Client: A loop tyrosine, with several binder side chains gathered around it, marks this site on the molybdopterin synthase sulfur carrier subunit from Aquificota.

The target is: MVEIRYFSILRDKIGKEKEEIEFKGSISELRKFLLTKYPELKNILDSVKFAVNEEYVDDNHKVSDGDRVALIPPVSGG

The starting 71-residue minibinder is: SVEEEAALKKEIKRLEKVLRRIIRRAMRGGGVDEDEILREFQPPMNKLEALERKLKEAEERRRRRRRRRSR

Modelled complex:
Amino acid sequence: MVEIRYFSILRDKIGKEKEEIEFKGSISELRKFLLTKYPELKNILDSVKFAVNEEYVDDNHKVSDGDRVALIPPVSGG
Amino acid sequence: SVEEEAALKKEIKRLEKVLRRIIRRAMRGGGVDEDEILREFQPPMNKLEALERKLKEAEERRRRRRRRRSR
């Protein structure tokens, strides 16, 4: 299982602070997975940065079982 | 140049350490304003992205010079 952590606008719109999913793949693939699950959040999800186990990672990073992934949304002025 | 690329990589690593500390605070919680942490994250992240673009450009210039010299 992979633990996904949501902050700020993501937490508020999804209604969860965190979620466990069965997932294996790159951050690029995880972004697409989340876009399928939450299509109304496309603009936010296209802009988020990812951290795996407290380290910033780019879209090529591989995510596997036991990882904790944080989605860091952009700062919105609103 | 090789020296320019090395300096860019060094600064990128420094910024990655700065981001790690901010991410740790966000993930541990403890009463810190989440929106303030996200605002603190954005400037070093923006700078990191700009340096990554500069590094790609420097690597591309080096590769193009190699091709021209090889005839």
């Amino acid at each position: 299982m992979v633990e996904i952590r949501y902050f700020s606008i993501l937490r508020d719109k999804i209604g969860k602070e965190k979620e466990e999913i069965e997932f294996k793949g790159s951050i690029s693939e995880l972004r697409k997975f989340l876009l399928t699950k939450y299509p109304e959040l496309k603009n936010i999800l296209d802009s988020v940065k990812f951290a795996v186990n407290e380290e910033y990672v780019d879209d090529n990073h591989k995510v596997s079982d036991g990882d904790r992934v944080a989605l860091i949304p952009p700062v919105s002025g609103g | 140049s090789v020296e320019e690329e090395a300096a860019l990589k060094k600064e990128i690593k420094r910024l990655e350490k700065v981001l790690r500390r901010i991410i740790r605070r966000a993930m541990r919680g403890g009463g810190v304003d989440e929106d303030e942490i996200l605002r603190e994250f954005q400037p070093p992240m923006n700078k990191l992205e700009a340096l990554e673009r500069k590094l790609k450009e420097a690597e591309e210039r080096r590769r193009r010079r190699r091709r021209r010299r090889s005839r």

Consultant: That is target Tyr56, and both binder helices reach it. Every structure and binding change here comes from a computational model judging predicted interfaces, and none is measured.

Client: If the binder takes Arg24→Ile + Asp35→Met, is the pair worth keeping?

Consultant: Yes, predicted binding improves, making this the incumbent. In the first helix, Ile24 still rests on target Glu54 but gives up arginine's salt bridge, and binder Met27 loses contact with that glutamate. In the second, position 35 trades a hydrogen bond to target Ser8 for packing on target Val75. The nonpolar contact may outweigh the losses, but this step cannot separate the edits.

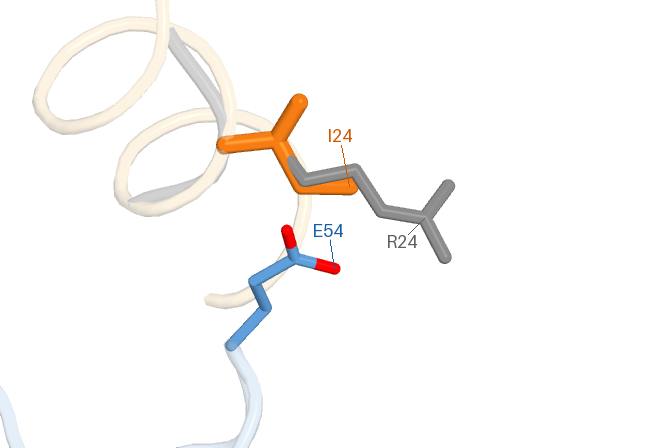
Arg24→Ile beside target Glu54, with the old side chain gray, the new one orange and target residues blue. These views use one predicted model apiece and draw its polar contacts as dashes; the discussion ignores those that don't recur across predictions.

Client: True or false: Glu49→Pro would impair recognition of the target?

Consultant: True, predicted recognition suffers badly, so the incumbent stays. Binder Glu49 forms a salt bridge with target Lys49, whereas the variant cannot be placed reliably. Proline removes the charge and probably disrupts the second helix too.

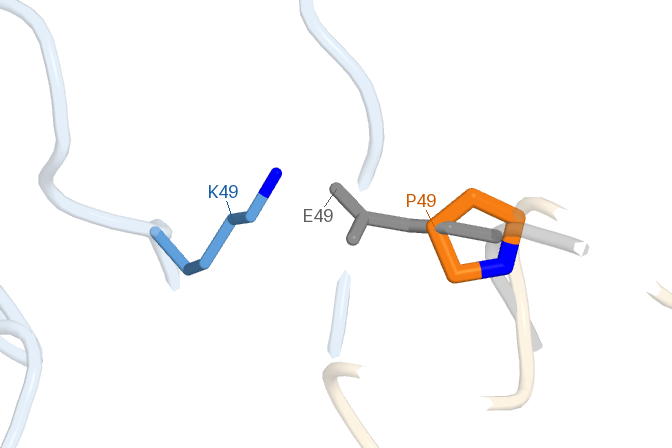
Glu49→Pro beside target Lys49.

Client: Does Ala26→Leu strengthen the binder's hold?

Consultant: Yes, modelled binding strengthens, and this becomes the incumbent. From the first helix, alanine touches only target Phe7, while leucine also reaches target Ile72. The larger side chain plausibly fills spare room between these hydrophobic residues.

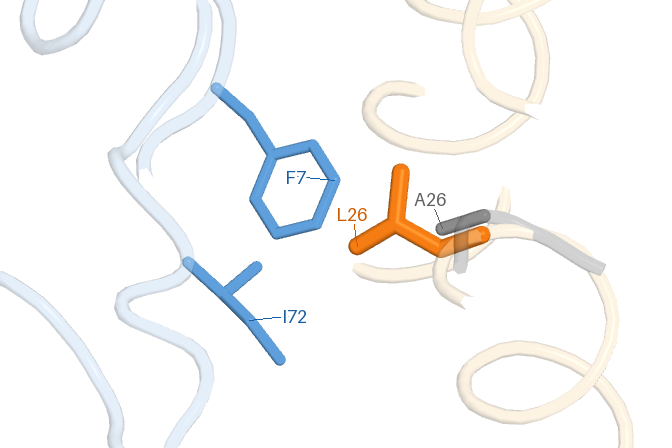
Ala26→Leu with target Phe7 and Ile72.

Client: Would Ile23→Thr be worth adopting?

Consultant: No, predicted binding declines sharply. Ile23, in the first helix, nestles against target Ala51, Glu54, Tyr56 and Ile72. Threonine keeps the Ala51 packing and hydrogen bonds to the Glu54 backbone, while binder Arg28 gains a salt bridge to Glu54. These polar gains apparently cannot replace the broad nonpolar fit.

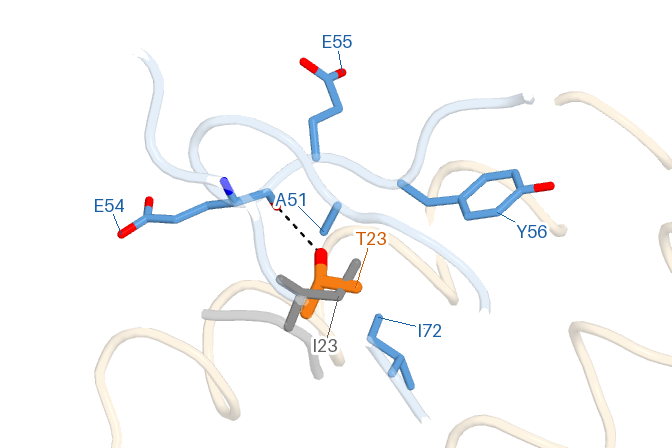
Ile23→Thr among target Ala51, Glu54, Glu55, Tyr56 and Ile72.

Client: Suppose I say Arg63→Leu would impair recognition. True?

Consultant: Not true; computed recognition stays steady, and the incumbent stands. Far along the second helix, neither side chain has a lasting target contact.

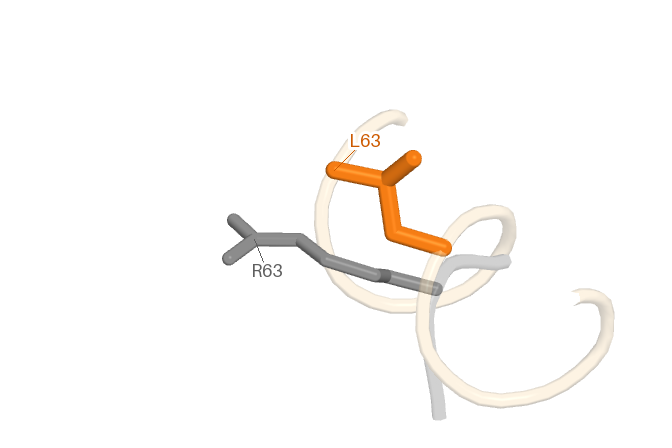
Arg63→Leu, with no target residue near enough to draw.

Client: Does Val18→Ile tighten the hold on the target?

Consultant: No, predicted binding stays roughly where it was, so valine remains. This first-helix position does not steadily engage the target, with or without the extra carbon.

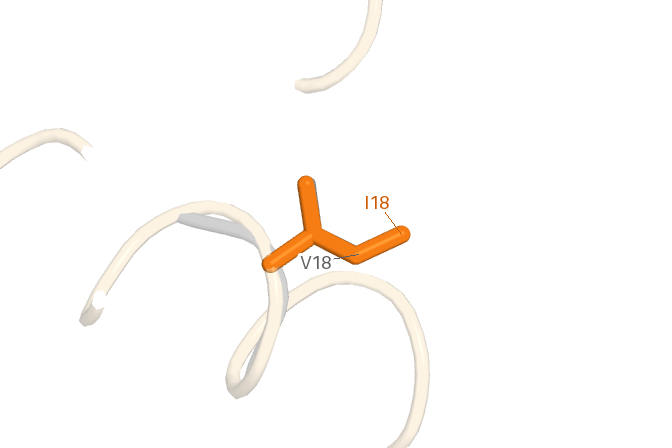
Val18→Ile, with no target residue in drawing range.

Client: If Ile24→Arg restores the original residue, is that worth keeping?

Consultant: Not especially; modelled binding barely changes, and Ile24 stays. Arginine keeps the packing on target Glu54 and recovers its salt bridge, while binder Arg28 forms another to that residue. These charge pairs seem to add little, and the indifference at 24 suggests that Met35 drives the earlier joint gain.

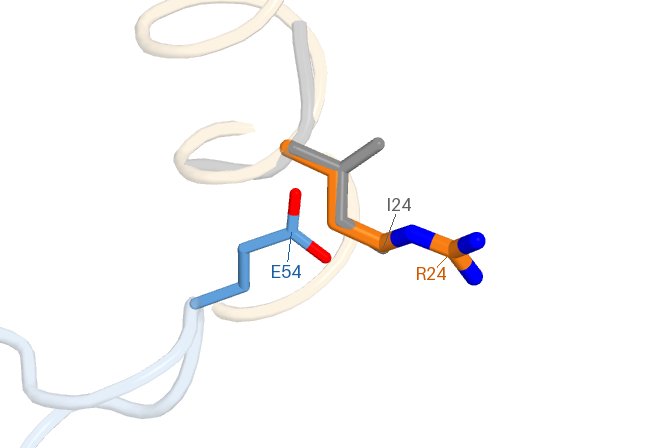
Ile24→Arg beside target Glu54.

Client: Is it true that Ile23→Met + Leu26→Met would impair recognition?

Consultant: True, and the predicted loss is large. Position 23 lets go of target Tyr56, position 26 of target Ile72, and binder Phe41 of target Lys49, although binder Gln42 gains a hydrogen bond to the backbone of target Val75. Flexible methionines may fit less snugly than branched side chains, but neither edit can be blamed alone.

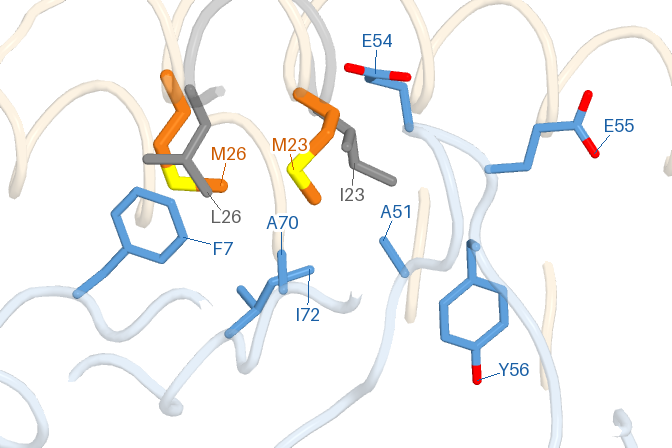
Ile23→Met + Leu26→Met among target residues including Phe7, Ala51, Glu54, Tyr56 and Ile72.

Client: Does Ala6→Arg + Ile24→Arg strengthen binding?

Consultant: No, it is expected to stay about level, so neither is kept. Position 6, early in the first helix, makes no stable target contact either way. Binder Arg24 and Arg28 again form salt bridges with target Glu54, again without evident benefit.

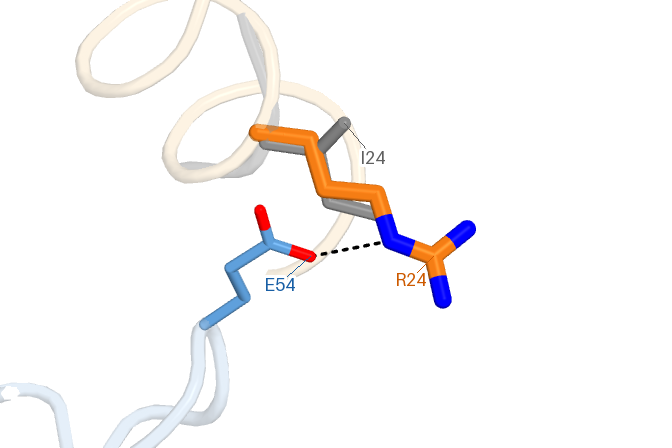
The Ile24→Arg edit of this pair, beside target Glu54.

Client: Would Leu26→Asp + Phe41→Trp be worth keeping?

Consultant: No, predicted binding falls steeply. In the incumbent, Leu26 lies against target Phe7 and Ile72, and Phe41, in the second helix, against target Lys49 and Ile72. The variant has no trustworthy bound arrangement. Burying a charge could be responsible, as could crowding by the larger ring, or both.

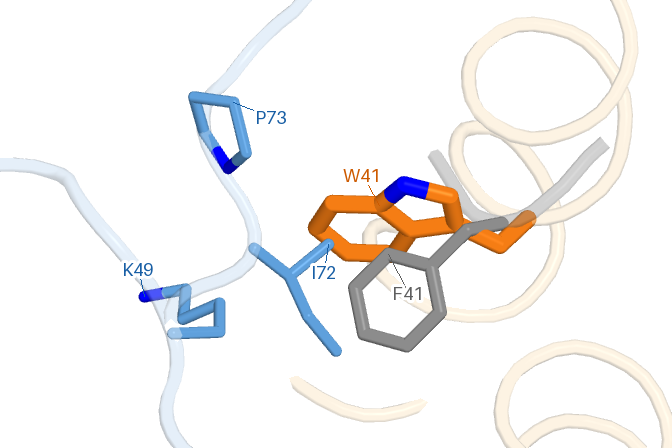
Phe41→Trp with target Lys49, Ile72 and Pro73, the variant overlaid on the incumbent's pose.

Client: True or false: Leu26→Tyr would impair recognition?

Consultant: True, computed recognition is greatly impaired. Tyrosine still meets target Phe7 and Ile72 and adds a hydrogen bond to the backbone of target Leu71. Binder Leu38 picks up target Pro73, while binder Glu34 loses its packing on Phe7. The ring may be too bulky here, though the contacts alone do not explain so large a drop.

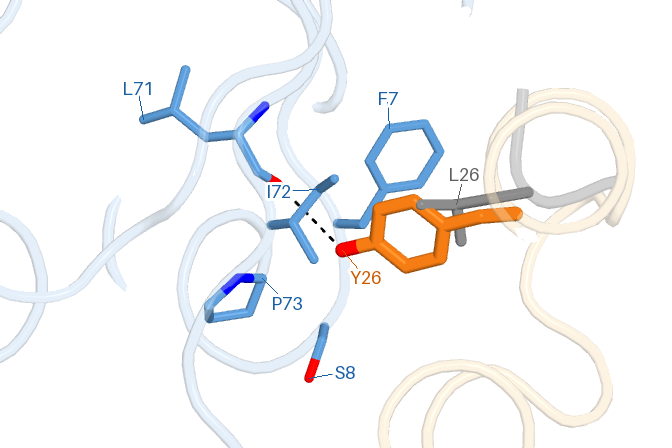
Leu26→Tyr among target Phe7, Ser8, Leu71, Ile72 and Pro73.

Client: Does Arg67→Pro give a firmer hold?

Consultant: No, predicted binding hardly moves, and arginine stays. Neither residue has a persistent target contact. Proline is probably tolerated because the second helix is nearly at its end, away from the interface.

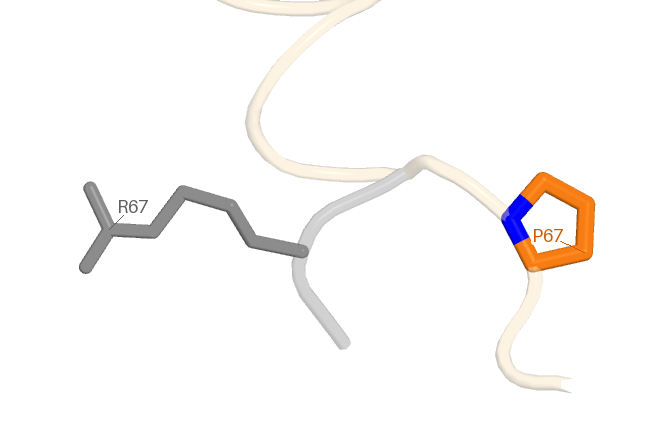
Arg67→Pro, with the old binder overlaid on the new pose and no target residue close enough to show.

Client: If Leu38→Ile is adopted, does it earn its place?

Consultant: Not especially; modelled binding is much the same, so leucine remains. This second-helix position shifts its packing from target Val75 to target Pro73, and binder Arg20 stops packing on target Glu55. One nonpolar contact seems to substitute for another.

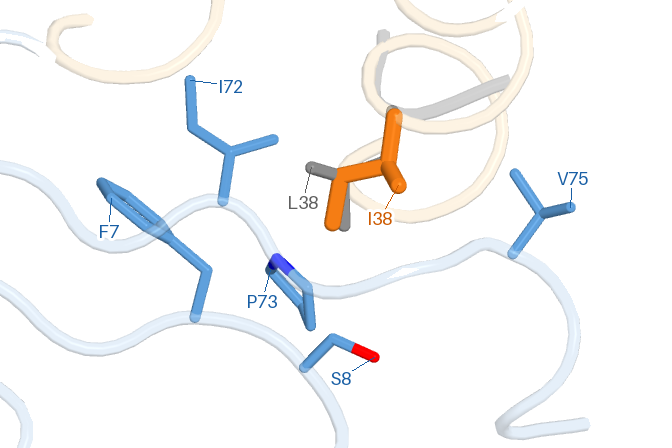
Leu38→Ile among target Phe7, Ser8, Ile72, Pro73 and Val75.

Client: Take the claim that Val32→Glu would impair recognition. Does it hold?

Consultant: It does not; predicted recognition stays steady, and the incumbent is unchanged. Neither residue in this binder loop settles against the target. Binder Leu38 gains contact with target Pro73, to no clear effect.

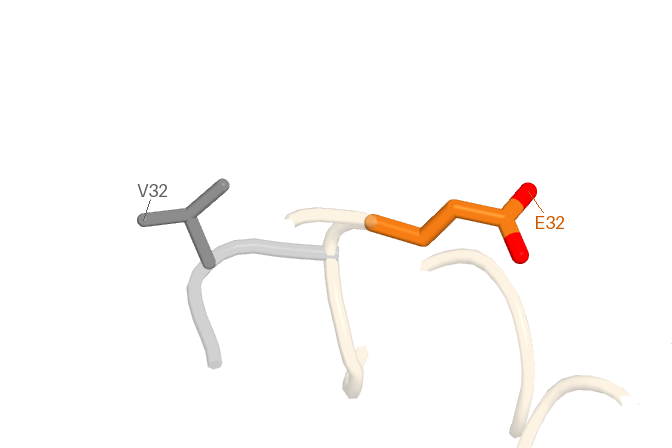
Val32→Glu, with the old binder overlaid on the new pose and no target residue in drawing range.

Client: Does Arg20→Lys + Leu38→Gln strengthen the hold?

Consultant: No, computed binding gets weaker. Lys20, in the first helix, preserves the packing and salt bridge with target Glu55. Gln38 exchanges packing on target Val75 for hydrogen bonds to target Ser8 and the backbone of target Pro73. Lost hydrophobic contact is a plausible cause, but neither edit is tested alone.

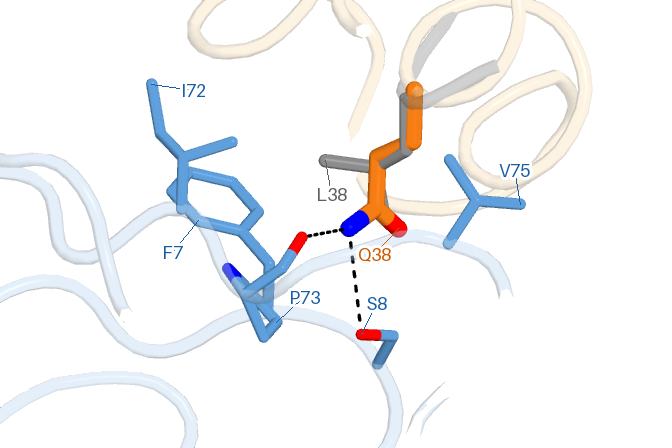
Leu38→Gln among target Phe7, Ser8, Ile72, Pro73 and Val75.

Client: Would Lys13→Arg + Arg71→Gln be worth carrying forward?

Consultant: Not especially; predicted binding barely changes. Position 13 in the first helix and position 71 at the binder's tail lack stable target contacts both before and after.

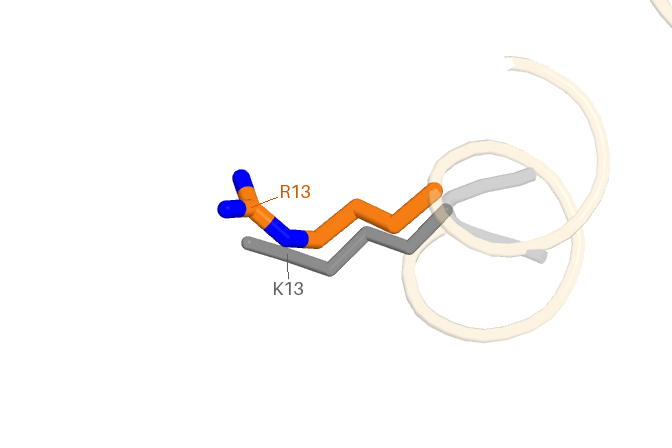
Lys13→Arg, with no target residue near enough to draw.

Client: Is it true that Leu26→Glu + Gln42→Glu would impair recognition?

Consultant: True, modelled recognition is far poorer. Leu26 covers target Phe7 and Ile72, whereas Gln42, in the second helix, only grazes target Pro74 and Val75. No dependable placement emerges for the variant. A charge against the hydrophobic patch is the likelier culprit, although Glu42 may contribute.

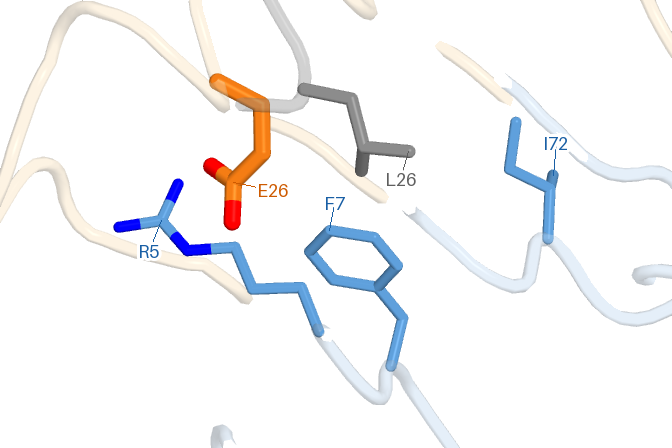
Leu26→Glu with target Arg5, Phe7 and Ile72.

Client: Does Leu19→Phe strengthen the binder's grip?

Consultant: No, predicted binding gets much weaker. Both side chains reach from the first helix to target Tyr56, so the contacts do not explain the loss. The rigid ring may simply fit less well.

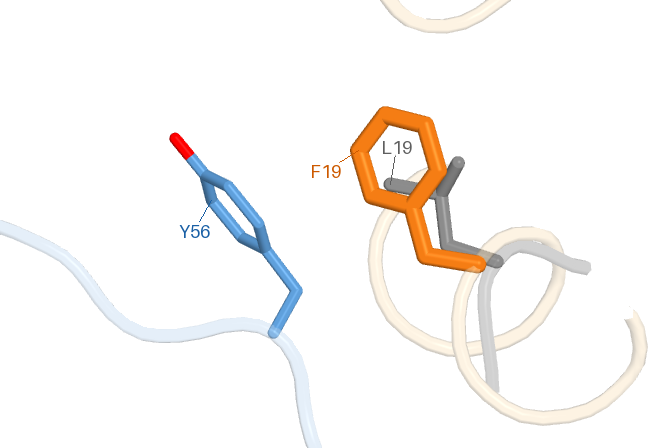
Leu19→Phe beside target Tyr56.

Client: If Arg39→Lys is adopted, is it worth keeping?

Consultant: Not especially; expected binding is about the same, and arginine stays. Either second-helix residue leans on target Val75, presumably through the hydrocarbon part of its side chain.

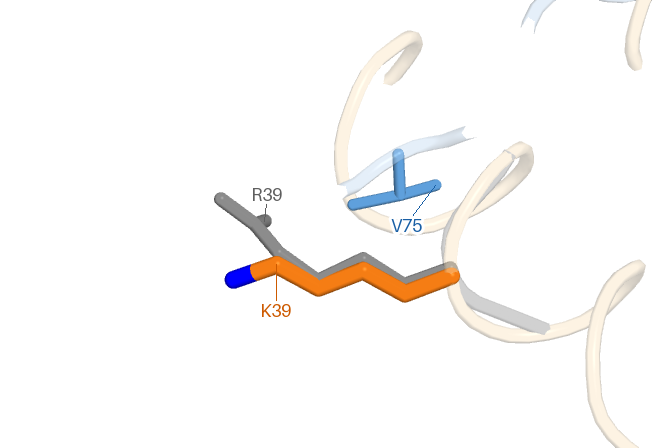
Arg39→Lys beside target Val75.

Client: Which design comes out best overall?

Consultant: The incumbent carrying Arg24→Ile + Ala26→Leu + Asp35→Met. It is predicted to bind far better than the start, with a confidently modelled interface.

Its sequence is: SVEEEAALKKEIKRLEKVLRRIIIRLMRGGGVDEMEILREFQPPMNKLEALERKLKEAEERRRRRRRRRSR

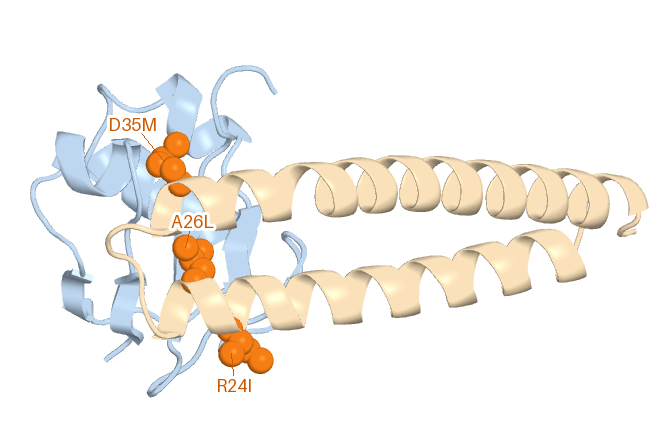
The whole final complex, with the target pale blue, the binder pale orange and the side chains changed from the start as orange spheres.

Client: So what does this target want from a binder?

Consultant: The predictions favor closely fitted aliphatic side chains on the first helix: Leu19 against target Tyr56, Ile23 across target Ala51, Glu54, Tyr56 and Ile72, and Leu26 between target Phe7 and Ile72. On the second helix, they appear to favor nonpolar packing near target Pro73 and Val75, with methionine at 35, leucine or isoleucine at 38, and the long side chain of arginine or lysine at 39.

Binder Phe41, Met45 and Leu48 extend the modelled packing over target Lys49, Tyr56 and Ile72. Binder Met27 makes a backbone hydrogen bond to target Arg5, binder Glu34 engages target Ser8 and Arg11, and binder Glu49 pairs with target Lys49, though no step isolates the worth of these contacts.

The predictions argue against phenylalanine at 19, threonine at 23, tyrosine at 26 and proline at 49, within the helical interface. Paired edits also cast doubt on acids at 26, methionines at 23 and 26, glutamine at 38 and tryptophan at 41. Extra salt bridges to target Glu54 and edits away from the interface offer little, and the predictions favor keeping a snug hydrophobic fit over trading it for hydrogen bonds.